# Designing a minibinder against NusB, substitution by substitution

The target is the transcription antitermination protein NusB from Gammaproteobacteria, and the starting design is a helical minibinder of 74 residues.

Target sequence: MIISDDQVQYESQEEDRPEQDELPTPARIPGGARIRARMAAVQAIYQWRMSGTDLGELILQFAQAGRLRELDREYFETLLRGVVYDVSALEGAFDPYLSRPAVQLDPVEYAILLLATFELRDRIEIPFAAIINEATNLAKTFGATDGHRFINGVLDATARSLRANEIRARK

Starting design: MTISEIIDKVEEKEGEEAAVKLLKLLKKIVSESKSQVKELKKTSKDKELMSDIEKVLDSMERDLNFAKFWLNLN

Folding the sequences together gives this model.
């Protein structure tokens, strides 16, 4: 009674049609490498701000600890350099939407805001909704309780400024 | 040496299972310590000292959260 179309209808199988696996498309293959790059970048930005460690030395430390394996290293370095070299401009982009001064933010959440704002500003090929969703996930993973709601609210407002054309097209 | 670096070293020398056990123990100790310090702060005569201790515990907790991430992916 368990005749599956997976094997029997090989020549008439429209497996390019939506199959029984409704797993999110492309969630597994190399998407994990970029997700891991963002996770590493959040930690690196946080450490850089807390310690003042030289950027090159910090990247070397991550490599020596084996933390750059199985992630998109080029993207990790893009994120880290993009934030470190432009903190003031990135903060200026999200600062108007903070409910309290940036100095009072949780240091990990501050790093997430910097990273996501860089992506919103400089990675136009990445949809703003995806950037905000991934930043919310970072906040759930590393941030304080309920920090993800704060991150989501700030980045939603920031995206309205930085991605106005993309938001208008969605209407 | 950060807690994350210590956990990395334990993984390297004693294996992943040992590093996970140490991580879980340290997370429990930090969590319980934060709860106790919060209670002590209510009646402490030196609230600034209690706040300094809380900052140390918060830093340890952040390090442990990052260490957990790396162990779960390796």
């Amino acid at each position: 009674m368990i005749i599956s179309d997976d094997q029997v209808q090989y020549e008439s199988q429209e497996e390019d049609r939506p199959e029984q696996d409704e797993l999110p498309t492309p969630a597994r293959i190399p998407g994990g490498a970029r997700i891991r790059a963002r996770m590493a970048a959040v930690q690196a930005i946080y450490q850089w701000r807390m310690s003042g460690t030289d950027l090159g030395e910090l990247i070397l430390q991550f490599a020596q600890a084996g933390r750059l394996r199985e992630l998109d290293r080029e993207y990790f370095e893009t994120l880290l350099r993009g934030v470190v070299y432009d903190v003031s401009a990135l903060e200026g982009a999200f600062d108007p939407y903070l409910s309290r001064p940036a100095v009072q933010l949780d240091p990990v959440e501050y790093a997430i805001l910097l990273l996501a704002t860089f992506e919103l500003r400089d990675r136009i090929e990445i949809p703003f909704a995806a950037i905000i969703n991934e930043a919310t996930n970072l906040a759930k993973t590393f941030g304080a309780t309920d920090g993800h709601r704060f991150i989501n609210g700030v980045l939603d407002a920031t995206a309205r400024s930085l991605r106005a054309n993309e938001i208008r097209a969605r209407k | 040496m950060t807690i994350s670096e210590i956990i990395d070293k334990v993984e390297e020398k004693e294996g992943e299972e040992a590093a996970v056990k140490l991580l879980k123990l340290l997370k429990k100790i930090v969590s319980e310590s934060k709860s106790q310090v919060k209670e002590l702060k209510k009646t402490s005569k030196d609230k600034e000292l209690m706040s300094d201790i809380e900052k140390v515990l918060d830093s340890m907790e952040r390090d442990l959260n990052f260490a957990k991430f790396w162990l779960n992916l390796n």

The binder leans on NusB mainly through its third helix. Its Arg62 hydrogen-bonds to target Tyr46 and rests against Pro107 and Val108. Binder Phe66 lies among target Gln43, Tyr46, Val108 and Phe142, while binder Phe69 meets Met39 and Phe142. Binder Trp70 contacts target Ala40 and Arg67 and hydrogen-bonds to Gln43, and binder Leu73 touches Arg36. From the first helix, Ser4 hydrogen-bonds to target Arg67 and Asp8 forms a salt bridge with it.

All structures and effects here are computed predictions of the interface, not measurements. Every substitution is in the binder, and each mutant is compared with the parent, the best design so far.

## Mutant 1

Changing serine 4 to glycine, arginine 62 to serine, phenylalanine 66 to arginine and leucine 73 to arginine is expected to reduce affinity. The mutant cannot be placed reliably on NusB. Glycine lacks the hydroxyl that bonded to target Arg67, and two hydrophobic contacts become charged, but the blame cannot be divided.

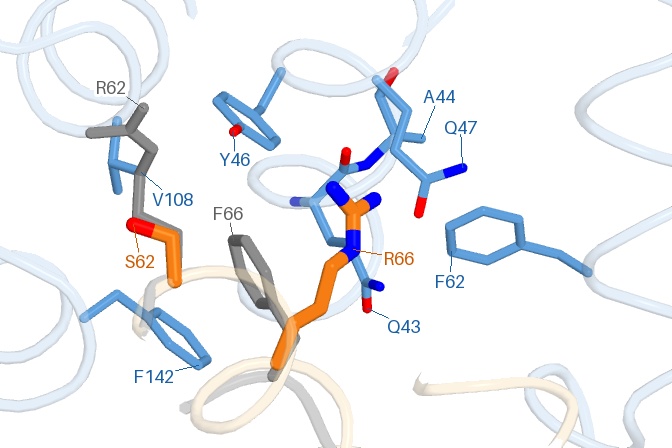
Arg66 and Ser62 near target Gln43, Tyr46 and Val108, with old side chains gray, new ones orange and target residues blue. Dashes in these pictures mark polar contacts in a single prediction; the text counts only contacts that most of the models share.

## Mutant 2

Arginine 62 to glutamine with phenylalanine 66 to tyrosine gives a predicted loss. No dependable binding mode emerges. Glutamine may not reproduce the contacts with target Tyr46, or the added hydroxyl may suit the surroundings of Val108 poorly.

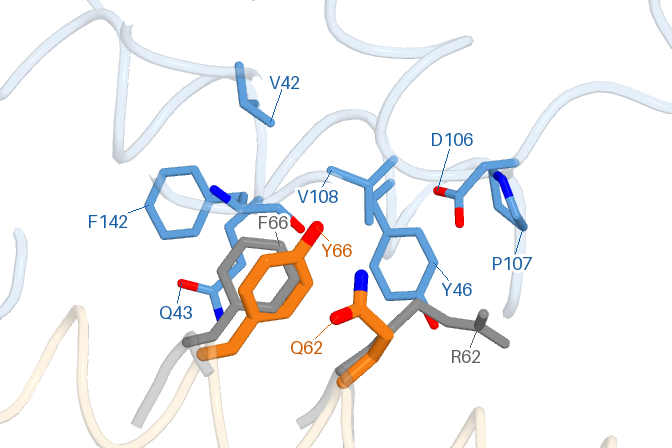
Gln62 and Tyr66 beside target Tyr46, Pro107, Val108 and Phe142.

## Mutant 3

Phenylalanine 66 to histidine, together with asparagine 74 to threonine, is expected to reduce affinity. The binder's position becomes uncertain. Asn74 only grazed target Arg69, so the smaller, more polar ring at 66 is the likelier cause.

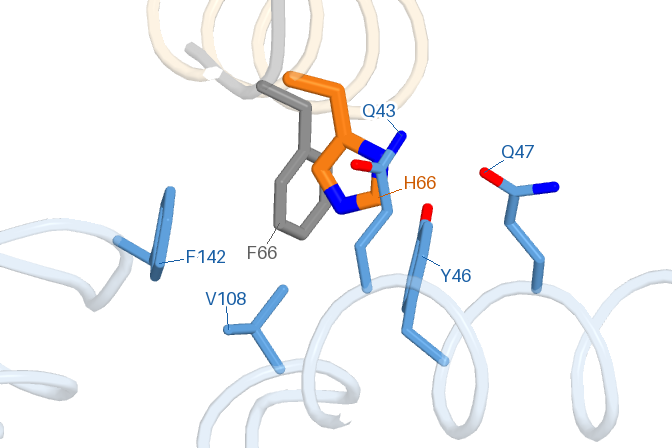
The histidine substitution at 66 among target Gln43, Tyr46, Val108 and Phe142.

## Mutant 4

Replacing phenylalanine 66 with asparagine and tryptophan 70 with threonine brings a predicted loss. The complex is poorly defined, plausibly because short polar side chains cannot cover the surface from target Ala40 to Phe142 as the rings did.

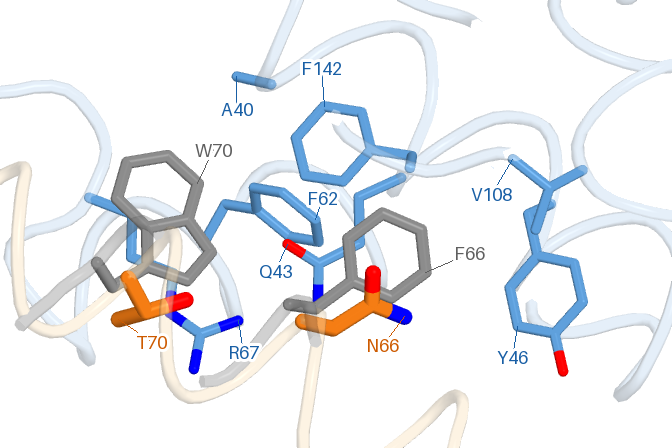
Asn66 and Thr70 with target Ala40, Gln43, Tyr46 and Arg67.

## Mutant 5

Tryptophan 70 to tyrosine plus asparagine 74 to aspartate is expected to reduce affinity. No trustworthy pose is found. Tyrosine is aromatic but differs from tryptophan in size and donor geometry, which may cost the bond to target Gln43. The new charge could also contribute.

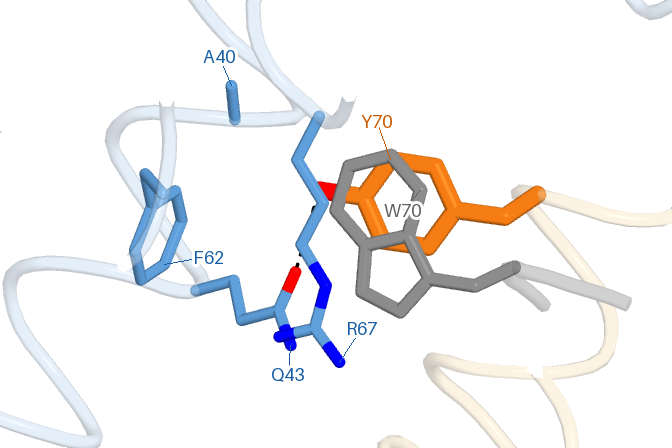
The tyrosine substitution at 70 near target Ala40, Gln43 and Arg67.

## Mutant 6

Combining arginine 62 to methionine, phenylalanine 66 to tyrosine, phenylalanine 69 to leucine and leucine 73 to lysine yields a predicted loss. Docking is unreliable. Much of the contact face changes at once, including the ring against target Met39, so no single cause stands out.

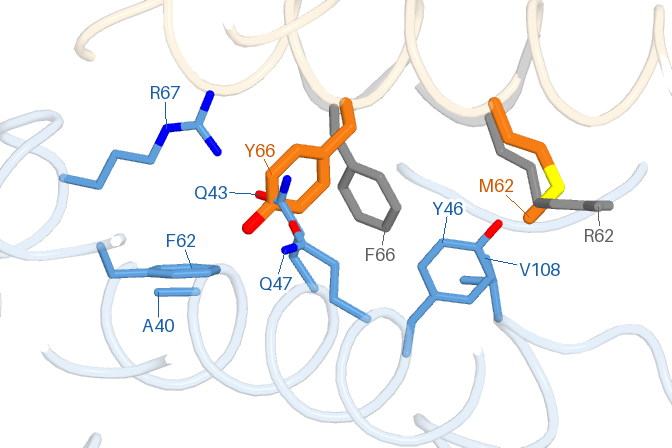
Met62 and Tyr66 near target Gln43, Tyr46 and Val108.

## Mutant 7

Serine 4 to asparagine with phenylalanine 69 to tyrosine is expected to enhance affinity. Tyr69 keeps the ring contacts with target Met39 and Phe142, while Asn4 only brushes Gln43 and Arg67, without serine's hydrogen bond. These contacts do not explain the gain, though the binder also shifts.

This mutant becomes the parent. In it, binder Arg62 forms a salt bridge with target Asp106, and Trp70 also reaches Met39.

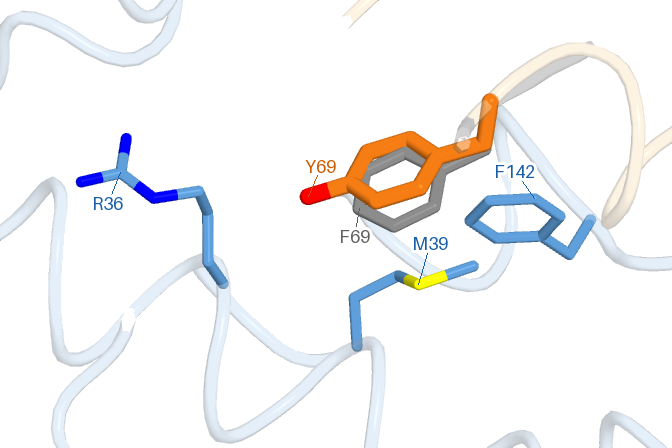
The tyrosine substitution at 69 beside target Arg36, Met39 and Phe142.

## Mutant 8

Glutamate 5 to serine and tryptophan 70 to phenylalanine together produce a large predicted loss. The binder has no clear placement. Glu5 hardly met target Gln61, so suspicion falls on Phe70, which is smaller than tryptophan and cannot donate a hydrogen bond to Gln43.

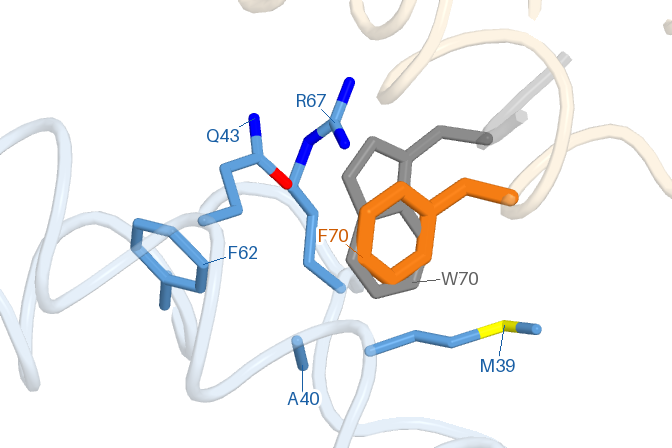
The phenylalanine substitution at 70 near target Met39, Ala40, Gln43 and Arg67.

## Mutant 9

On its own, tyrosine 69 to glutamate is expected to reduce affinity sharply. A credible pose is lost. Target Met39 and Phe142 are nonpolar, and probably offer a carboxylate nothing to repay the cost of shedding water.

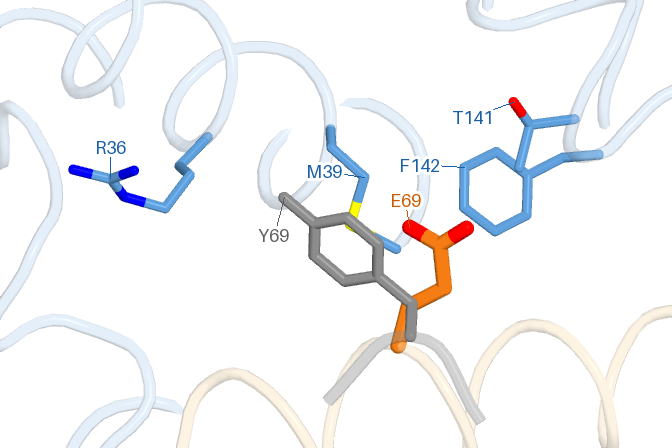
The glutamate substitution at 69 near target Met39, Thr141 and Phe142.

## Mutant 10

Serine 59 to asparagine with arginine 62 to histidine gives a predicted gain. Where serine skimmed target Tyr46, Asn59 makes a hydrogen bond to it involving backbone. His62 gives up the salt bridge and the Pro107 contact, but nestles against Tyr46 and Val108 and hydrogen-bonds to Asp106 and the backbone of Phe142.

A compact polar ring seems to suit this mixed surface, although either substitution could be responsible. Both are carried forward.

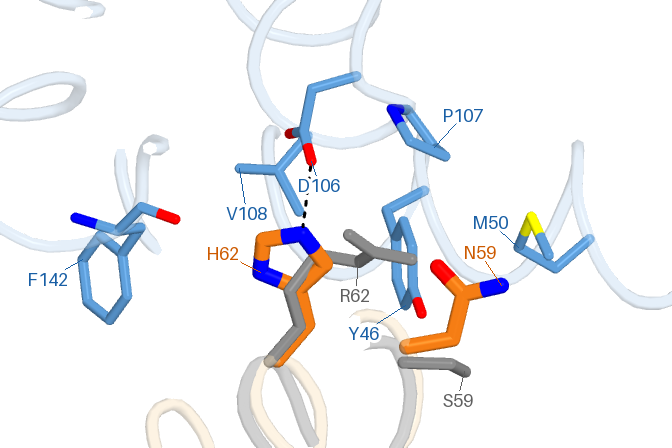
Asn59 and His62 with target Tyr46, Asp106, Val108 and Phe142.

## Mutant 11

Asparagine 59 to serine, phenylalanine 66 to glutamate, tyrosine 69 to phenylalanine and tryptophan 70 to aspartate add up to a large predicted loss. The complex cannot be modelled with confidence. Positions 59 and 69 merely revert, so the likelier trouble is two acids replacing the rings beside target Met39.

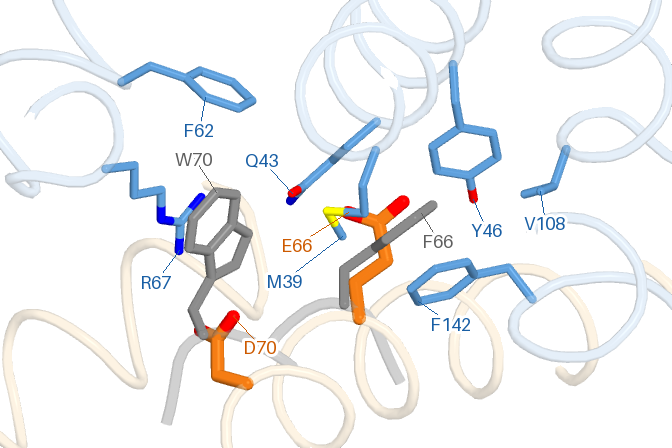
Glu66 and Asp70 near target Met39, Gln43, Tyr46 and Arg67.

## Mutant 12

Shortening glutamate 5 to aspartate is expected to enhance affinity. Glutamate made only glancing contact with target Gln61, whereas aspartate forms a salt bridge with Arg67. The charge is unchanged, so the benefit probably comes from where the shorter side chain holds it. Asp5 joins the parent.

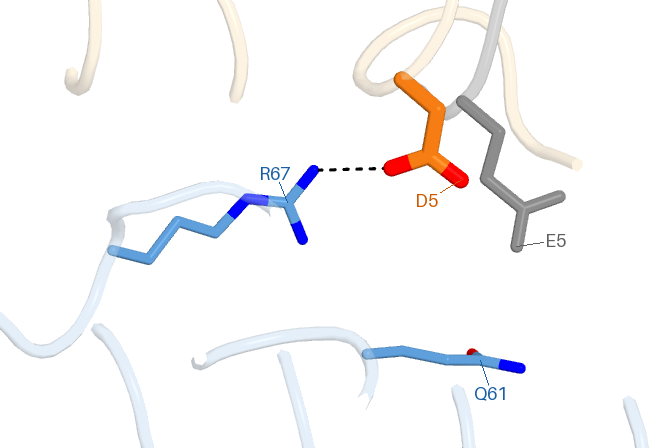
The aspartate substitution at 5 with target Gln61 and Arg67.

## Mutant 13

Histidine 62 to methionine alongside phenylalanine 66 to glutamine is expected to reduce affinity greatly. No reliable arrangement remains. Methionine cannot replace histidine's hydrogen bond to target Asp106, and glutamine lacks the broad nonpolar face that met Tyr46 and Phe142. Both may matter.

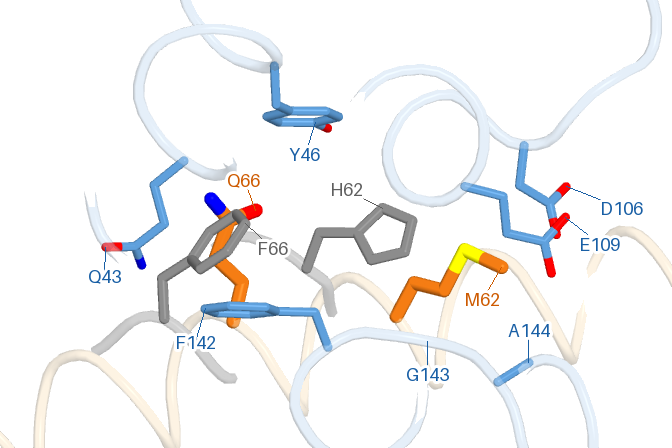
Met62 and Gln66 near target Gln43, Tyr46, Asp106 and Phe142.

## Mutant 14

Tyrosine 69 to threonine causes a large predicted loss. Threonine still touches target Met39 and Phe142, but the binder shifts. Its Leu73 now reaches Met39, while Phe66 and Trp70 lose that residue, and Asn4 loses the hydrogen bond to target Arg67 that it makes in the current parent. The ring at 69 apparently helps seat the whole interface.

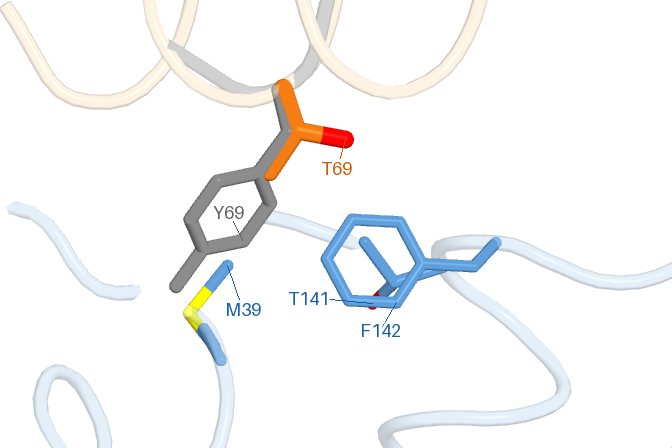
The threonine substitution at 69 beside target Met39, Thr141 and Phe142.

## Mutant 15

With phenylalanine 66 changed to lysine and tryptophan 70 to alanine, the predicted loss is large. The pose is again unresolved. Lysine brings charge toward target Val108 and Phe142, and alanine probably leaves a gap over Ala40, with no bond to Gln43.

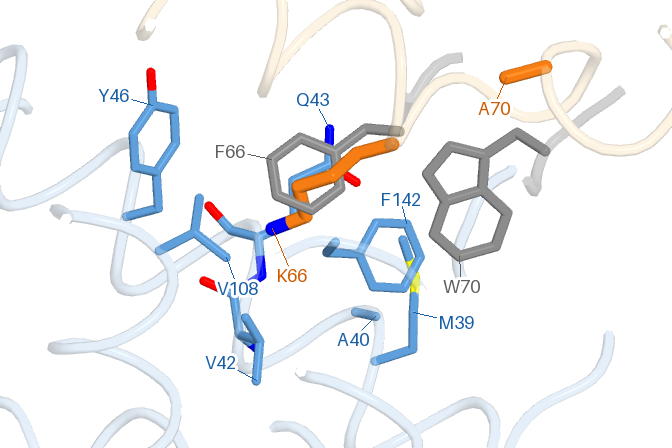
Lys66 and Ala70 near target Met39, Ala40, Gln43 and Phe142.

## Mutant 16

Glutamate 16 to lysine, lysine 27 to methionine, aspartate 58 to asparagine and asparagine 74 to serine are together expected to enhance affinity. Positions 16, 27 and 74 make no lasting target contact before or after. Asp58 made none either, but Asn58 hydrogen-bonds to target Asp106.

Trading a like charge for a donor is a plausible explanation, though it is not tested alone. All four substitutions are kept.

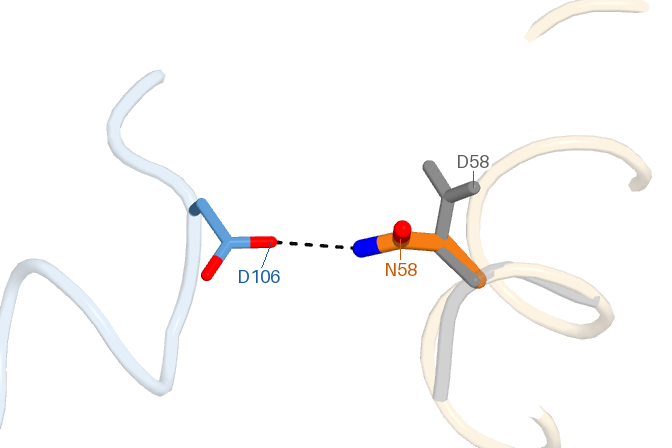
The asparagine substitution at 58 beside target Asp106.

## What NusB wants from a binder

Mutant 16 is the best design overall, with a confidently modelled interface and a large predicted gain over the start.

Final design: MTINDIIDKVEEKEGKEAAVKLLKLLMKIVSESKSQVKELKKTSKDKELMSDIEKVLNNMEHDLNFAKYWLNLS

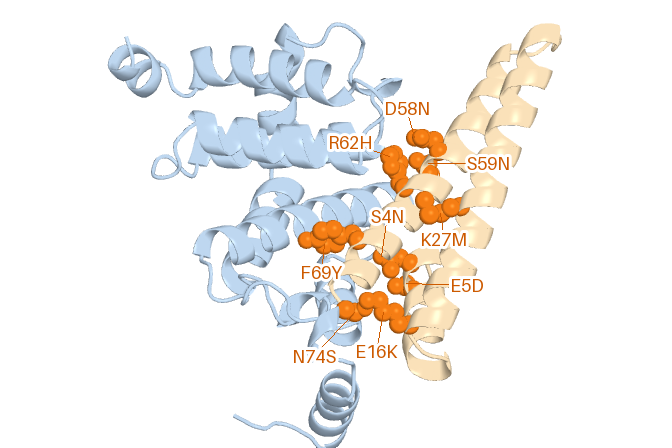
The final complex, with the target pale blue, the binder pale orange and side chains that differ from the start as orange spheres.

The predictions favor an aromatic core on the binder's third helix. Phe66 lies among target Met39, Gln43, Tyr46, Val108 and Phe142. Tyr69 covers Met39 and Phe142, and Trp70 spans Met39, Ala40 and Arg67 while hydrogen-bonding to Gln43.

Around that core, they favor well-placed polar groups. Binder Asn58 and His62 hydrogen-bond to target Asp106, His62 also bonds to the backbone of Phe142, and Asn59 bonds to Tyr46. On the first helix, Asp5 and Asp8 pair with target Arg67, while Asn4 bonds to Gln43 and Arg67.

The main things to avoid are small or charged side chains in the core. The evidence is cleanest at position 69, where glutamate and threonine each cause a large predicted loss alone. Every mutant that replaces Phe66 or Trp70, even with another aromatic residue, is also expected to reduce affinity, although each carries other substitutions too.